The target was a bacterial STAS domain-containing protein.

Target sequence: MGYPYVLRAGGPLQVSTVHPAQRVIRAPAVLGLPTREEFRHAANELMDEMAEGNGQLVVDLSETREVDSSGLNVLVMIHRHASDRRQAVVLRGVGPQLEYLLVLTKLDDLFAFEPGVPTPPRG

Starting nanobody (both chains numbered sequentially, with no antibody numbering scheme): QVQLVESGGGLVQVGGSLRLSCVVSGSVSSIDTMGWYRQAPGKRREMVADINSGGITDYAGSVKGRFTISRDNAKKTSYLQMNNVKPEDTGVYYCRLLTFVIYWGQGTQVTVSS

Structure prediction before any mutation:
């Protein structure tokens, strides 16, 4: 038995409604030309697994050190795919450089944001 | 090249148990999430269970309490223990590996019979 989480729903007797589906994908350390196509395809596939009109994709950027203009374009294309499916994209763990670029280019309005979650060191 | 090799599928009686294994071979830098998905004829592939690198698990409601996912990071292997199986568990079970890309296994058939 899962405990349903109800965002801004009515009183506690209204907890039978659908929980949004969620998928999480971790972006590579460098989001740009070498990684962009494979990452975009994986993100789109995760979105396609969720029903239209429902769900969110969390793009976890907590370990991403570098995003260039190609990487920004990938995030825009991911947003477009989600928008076509009436789904949401949440950017998790956006660093100061990427935040600055998103605000500068006025792309920050396309996404929801949440703070990163620290992970144990790898490797 | 990354390859996923599934094993353990087959015929199992209602109420019985079956254990699926998925071994990751090849060079992969980090594995975030290992998972099992299933597809019955005429239906969409659905998530059965996931386990992330920290050991946090998630299950489809229809299998919770009956199925257990685990992983062995040293062997790069995930396991799906299927207990008390039901006819609706019949389908092709796919191993999935998530890094910043997705890798799928070829699938292994599980058939639940009375």
């Amino acid at each position: 038995m899962g405990y349903p989480y109800v965002l801004r729903a009515g009183g506690p007797l209204q907890v039978s409604t659908v929980h949004p589906a969620q998928r999480v994908i971790r972006a590579p350390a460098v989001l740009g030309l070498p990684t962009r196509e494979e990452f975009r395809h994986a993100a789109n596939e995760l979105m396609d697994e969720m029903a239209e009109g429902n769900g969110q994709l969390v793009v976890d950027l907590s370990e991403t050190r570098e995003v260039d203009s190609s990487g920004l374009n990938v995030l825009v294309m991911i947003h477009r795919h989600a928008s076509d499916r009436r789904q949401a994209v949440v950017l998790r763990g956006v660093g100061p450089q990427l935040e600055y670029l998103l605000v500068l280019t006025k792309l920050d309005d396309l996404f929801a944001f949440e703070p990163g979650v620290p992970t144990p060191p790898r490797g | 090249q990354v390859q996923l090799v599934e094993s353990g599928g087959g015929l199992v009686q209602v109420g019985g148990s079956l254990r699926l294994s998925c071994v990751v071979s090849g060079s992969v830098s980090s594995i975030d999430t290992m998972g099992w998905y299933r597809q019955a004829p005429g239906k969409r592939r659905e998530m059965v269970a996931d386990i992330n690198s920290g050991g946090i698990t998630d299950y489809a409601g229809s299998v919770k309490g009956r199925f257990t996912i685990s992983r062995d990071n040293a062997k790069k292997t995930s396991y799906l223990q299927m207990n008390n199986v039901k006819p609706e568990d019949t389908g092709v079970y796919y191993c999935r590996l998530l890094t910043f890309v997705i890798y799928w296994g070829q699938g292994t058939q599980v058939t639940v019979s009375s």

All structures and changes in binding described here were computed, and none was measured.

## Trial 1: Thr99Asn

Thr99, in the binder's CDR3, only grazed the target's Ile25 and Arg26. Thr99Asn scored level with the starting design, which remained the parent sequence. Asparagine brushed the same residues, so exchanging one small polar side chain for another probably changed little.

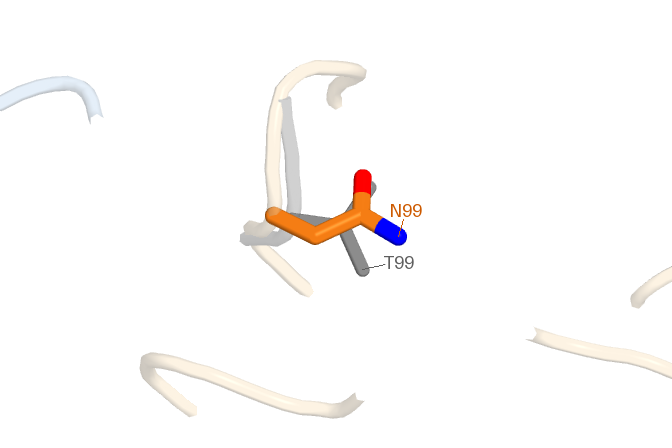
Thr99Asn, with the old side chain gray and the new one orange; target residues, blue in the close-ups, are too distant to appear here. The close-ups each come from a single predicted structure, whose polar contacts are dashed; the text counts only contacts that most of the models share.

## Trial 2: Ser30Ile

Ser30 in CDR1 made glancing contact with the target's Arg122. Ser30Ile was neutral in silico and was not kept. Isoleucine did rest against the target's Arg26, but this added packing brought no evident benefit.

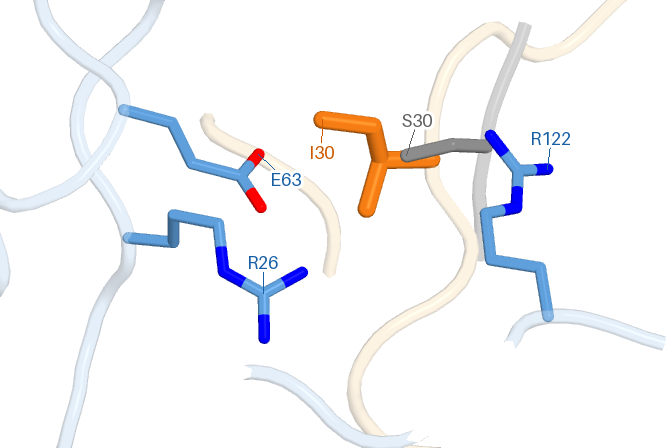
Ser30Ile with target residues Arg26, Glu63 and Arg122.

## Trial 3: Phe100Tyr

Phe100 in CDR3 lay against the target's loop residues Pro28 and Thr35 and its helix residue Phe39. The Phe100Tyr variant outperformed the parent sequence in silico by a wide margin and replaced it. Tyrosine kept the same partners, so the contacts alone did not explain the gain. Its hydroxyl may have suited the polar edge of the patch while the ring preserved the nonpolar packing.

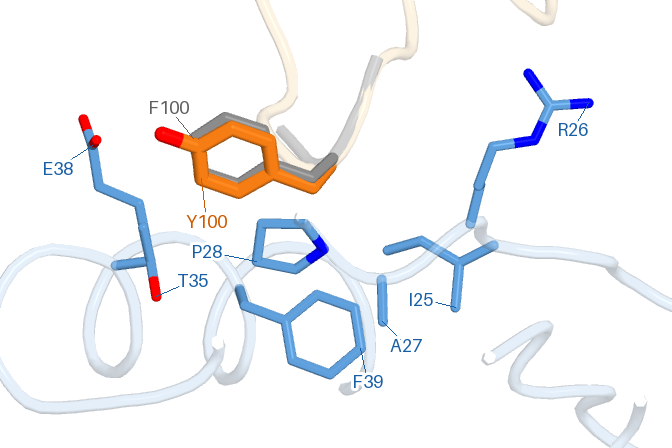
Phe100Tyr among target residues including Pro28, Thr35 and Phe39.

## Trial 4: Ile31Leu and Ser53Val

Neither Ile31 in CDR1 nor Ser53 in CDR2 had a consistent partner on the target. Together, Ile31Leu and Ser53Val were predicted to stabilize the complex, and both entered the parent sequence. Leu31 skimmed the target's Arg26 and Arg122, while Val53 packed against Arg122. Nonpolar contact with the arginines' aliphatic stems may have helped, but neither mutation was tested alone.

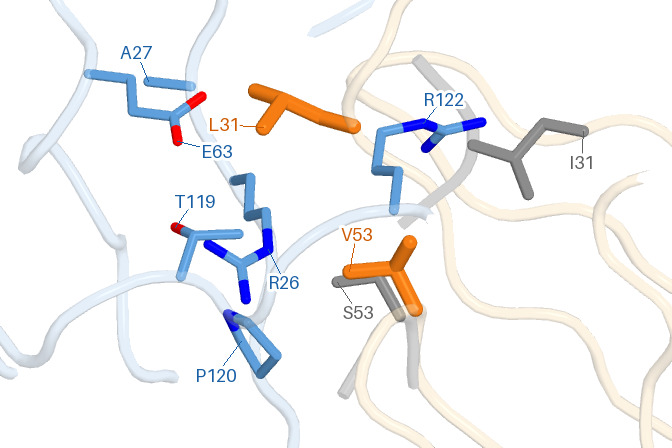
Ile31Leu and Ser53Val near target residues including Arg26 and Arg122, with the old binder laid onto the new pose.

## Trial 5: Tyr100Arg

This trial replaced the CDR3 tyrosine that covered the target's Pro28, Thr35 and Phe39. Tyr100Arg produced a large predicted loss and was discarded. The variant could not be placed reliably on the target. A flexible, charged side chain was probably a poor substitute for an aromatic ring on this mostly nonpolar patch.

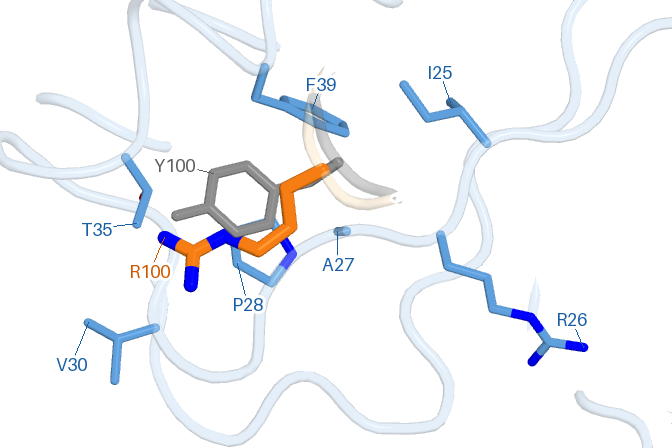
Tyr100Arg laid onto the earlier design's pose, with target residues including Pro28, Thr35 and Phe39.

## Trial 6: Gly54Asp

Gly54 in CDR2 sat just within reach of the target's Pro120. With Gly54Asp the score hardly moved, and the parent sequence stood. The aspartate found no lasting partner, which suggested that this position was peripheral.

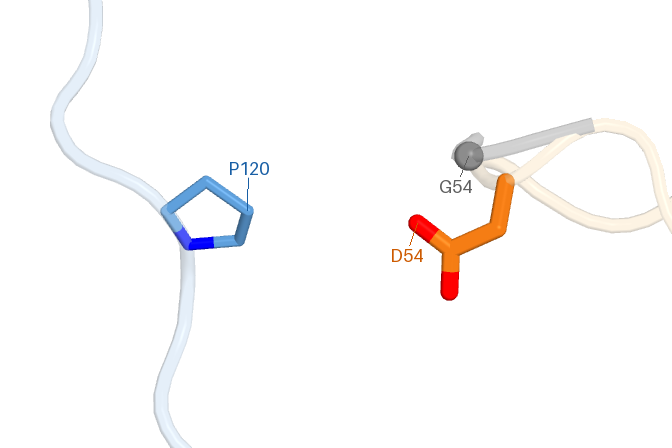
Gly54Asp beside the target's Pro120.

## Trial 7: Leu31Ser and Ile102Arg

Leu31 in CDR1 lightly contacted the target's Arg26 and Arg122, and Ile102 in CDR3 packed against its helix at Ala42 and Glu45. Leu31Ser with Ile102Arg scored far below the parent sequence, so neither was kept.

Ser31 lay against the target's Arg26 and hydrogen-bonded to its Glu63. Arg102 packed against Ala42, Glu45 and Leu46 and formed salt bridges with Glu45 and Glu49, but the binder's Arg96 lost its own bridge to Glu49. The two arginines may have competed for that glutamate, although the loss could not be assigned to either mutation. Extra polar contacts did not guarantee a better prediction.

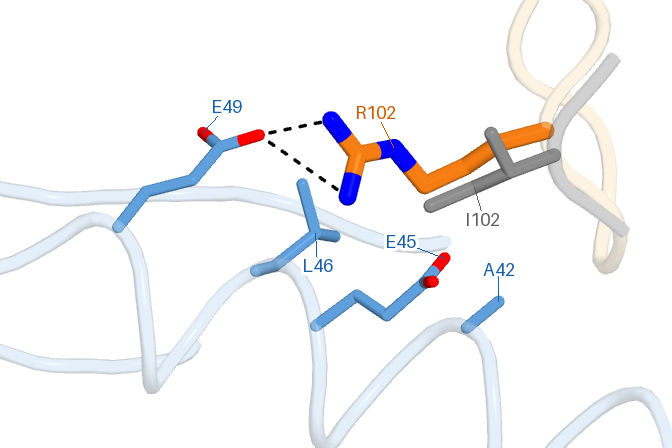
Ile102Arg with target residues Ala42, Glu45, Leu46 and Glu49.

## Trial 8: Val101Met

Val101 in CDR3 rested on Glu38 of the target's helix. Val101Met proved superior by the score and was carried into the parent sequence. Methionine had the same partner, and its longer, more flexible side chain may have fitted more closely along the glutamate's aliphatic portion.

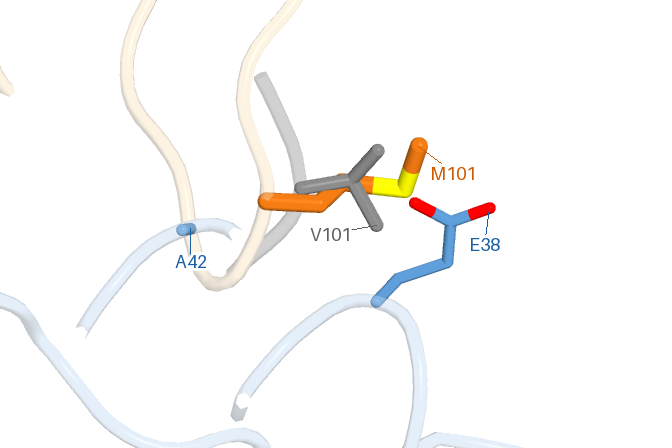
Val101Met with target residues Glu38 and Ala42.

## Trial 9: Ser30Val and Gly54Asp

In the current parent sequence, neither Ser30 in CDR1 nor Gly54 in CDR2 held a contact with the target. Ser30Val combined with Gly54Asp underperformed in silico and was dropped. Val30 only brushed the target's Arg26, and Asp54 had no regular partner, leaving the loss unexplained. Gly54Asp had been neutral on an earlier parent sequence, which pointed tentatively to the valine or to the combination.

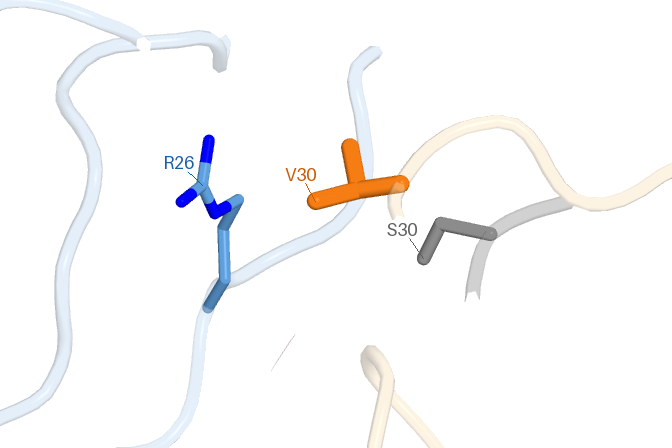
Ser30Val beside the target's Arg26.

## Trial 10: Asn52Asp

Asn52 in CDR2 made no persistent contact with the target. Asn52Asp was predicted to destabilize the complex severely, and asparagine stayed. Aspartate did not engage the target either, so the contacts offered no explanation. The new charge might have disturbed the binder's own loops.

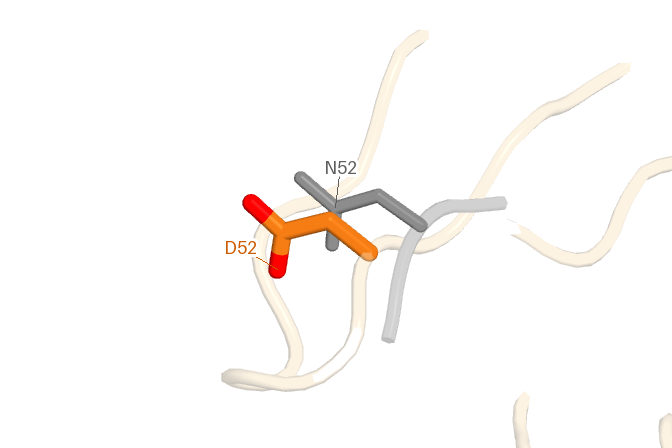
Asn52Asp, with no target residue near enough to be drawn.

## Trial 11: Ile102Pro

The mutation Ile102Pro removed the CDR3 side chain that lay on the target's Ala42 and Glu45. The result was greatly inferior by the score and was rejected. No trustworthy pose emerged. Proline restricts the backbone and lacks an amide hydrogen, so it may have distorted CDR3 as well as giving up isoleucine's packing.

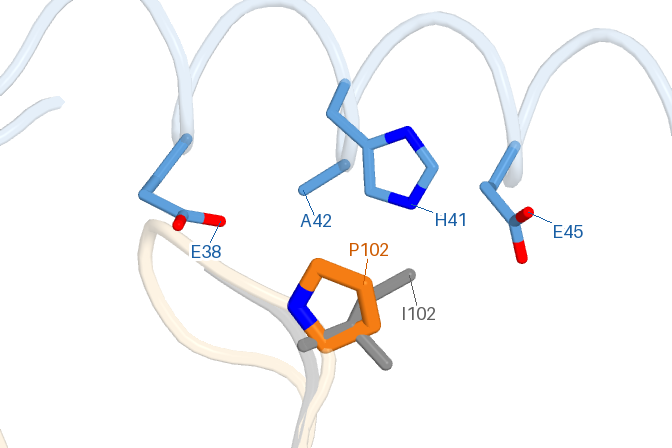
Ile102Pro laid onto the earlier design's pose, with target residues Glu38, His41, Ala42 and Glu45.

## Trial 12: Ser29Pro and Asn52Asp

Ser29 in CDR1 and Asn52 in CDR2 both lacked stable target contacts. Pairing Ser29Pro with Asn52Asp gave a large predicted loss, and the parent sequence was retained. Neither new residue engaged the target, though the binder's Asp32 gained a salt bridge to the target's Arg122. Asn52Asp alone had caused a large loss and could account for this one, so the effect of the proline remained unclear.

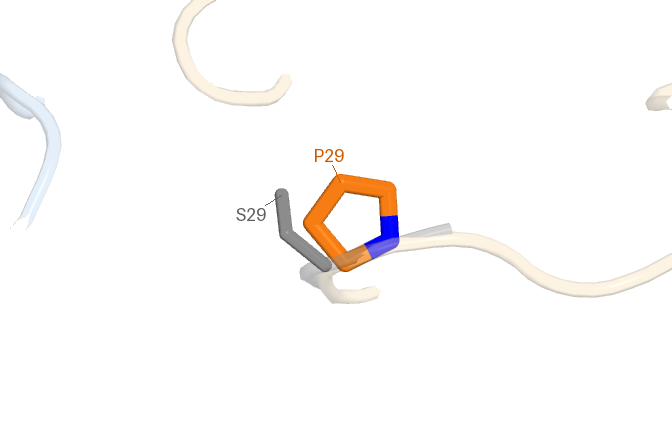
Ser29Pro, with no target residue close enough to show.

## Trial 13: Thr33Ser

Thr33 in CDR1 had no regular partner on the target. Thr33Ser scored below the parent sequence and was set aside. Serine also lacked a partner, and a new salt bridge between the binder's Asp58 and the target's Arg23 did not prevent the loss. The contacts left the cause open, but threonine's methyl group may have supported the loop's shape.

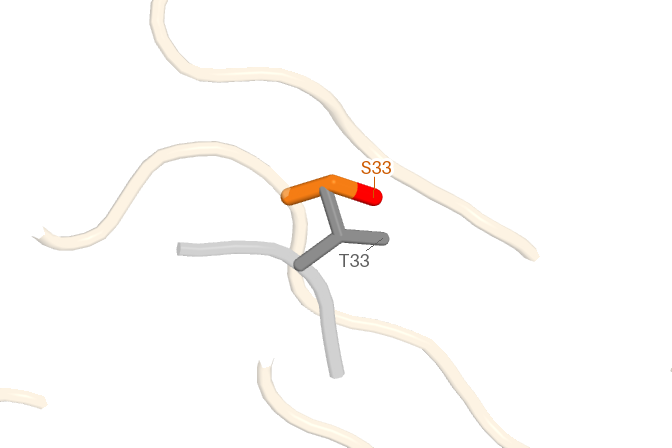
Thr33Ser, with no target residue within drawing range.

## Trial 14: Thr57Gln

Thr57 in CDR2 did not consistently touch the target. Thr57Gln left predicted binding essentially unchanged and was not adopted. Glutamine made no lasting contact either, as would be expected of a tolerant position outside the interface.

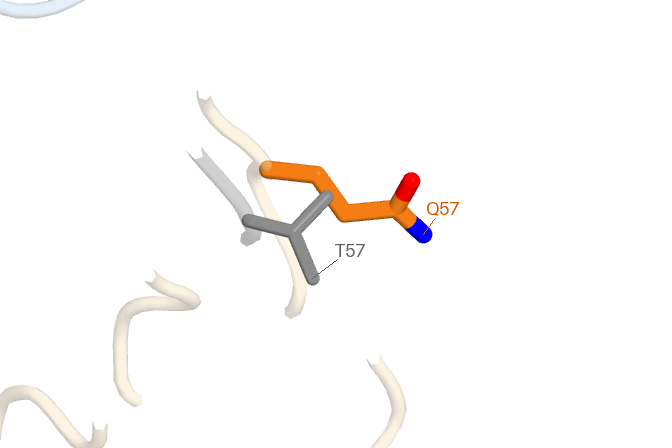
Thr57Gln, shown without target residues because none is close enough.

## Trial 15: Tyr100Arg

Tyr100Arg was tried again on the parent sequence that now carried Met101, where the tyrosine covered the target's Ala27 as well as Pro28, Thr35 and Phe39. It underperformed heavily in silico, and tyrosine stayed. As before, the pose was unreliable, strengthening the inference that this patch suited an aromatic ring better than a positive charge.

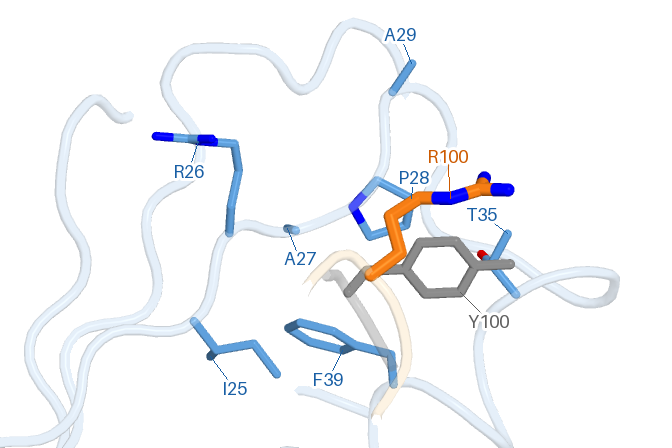
Tyr100Arg laid onto the earlier design's pose, with target residues including Ala27, Pro28, Thr35 and Phe39.

## Trial 16: Asp32Ser

Asp32 in CDR1 formed a salt bridge with Arg26, on a strand of the target. Asp32Ser was predicted to destabilize the complex and was not kept. Serine made no steady contact, and although the binder's Leu31 now packed against Arg26, this apparently could not make up for the missing charge pair.

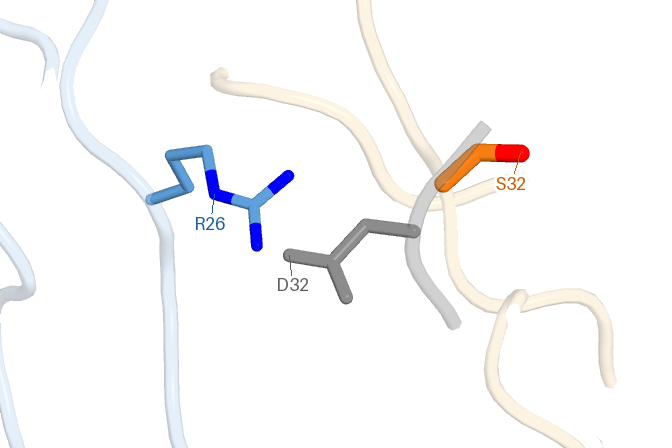
Asp32Ser beside the target's Arg26.

## The best design and what the target favored

The best design came from trial 8 and carried Ile31Leu, Ser53Val, Phe100Tyr and Val101Met. It scored far above the starting nanobody, and its interface was predicted with confidence.

Final sequence: QVQLVESGGGLVQVGGSLRLSCVVSGSVSSLDTMGWYRQAPGKRREMVADINVGGITDYAGSVKGRFTISRDNAKKTSYLQMNNVKPEDTGVYYCRLLTYMIYWGQGTQVTVSS

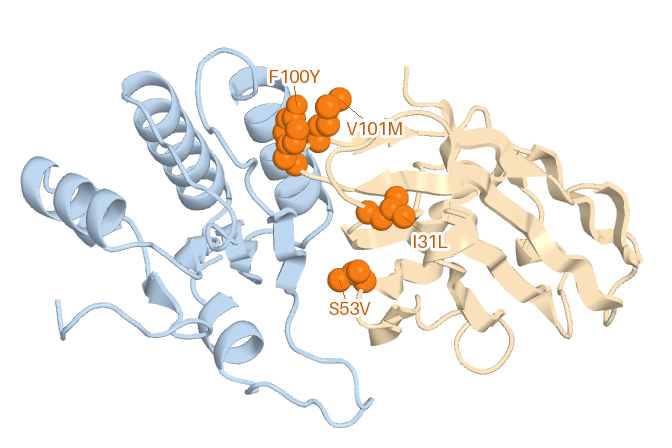
The whole final complex, with the target pale blue, the binder pale orange and the side chains that differ from the start as orange spheres.

The predictions favored a CDR3 that laid uncharged side chains across the target's helix and the neighboring loop and strand. Binder position 100 needed an aromatic ring over Ala27, Pro28, Thr35 and Phe39, with tyrosine much preferred to phenylalanine. Methionine outscored valine at position 101, against Glu38, and isoleucine suited position 102, against Ala42 and Glu45. Leu98, which was never varied, covered Ile25 and Leu46.

Polar contacts flanked this core. The predictions favored keeping the binder's Asp32 opposite the target's Arg26. The target's Glu49 took a salt bridge from Arg96 and a hydrogen bond and packing from framework Tyr37, though neither binder residue was mutated. Leu31 and Val53 were favored as a pair.

The predictions disfavored arginine at binder position 100, proline at 102, and the combinations Leu31Ser with Ile102Arg and Ser30Val with Gly54Asp. They also argued against aspartate at 52 and serine at 33, even though neither position made steady contact with the target.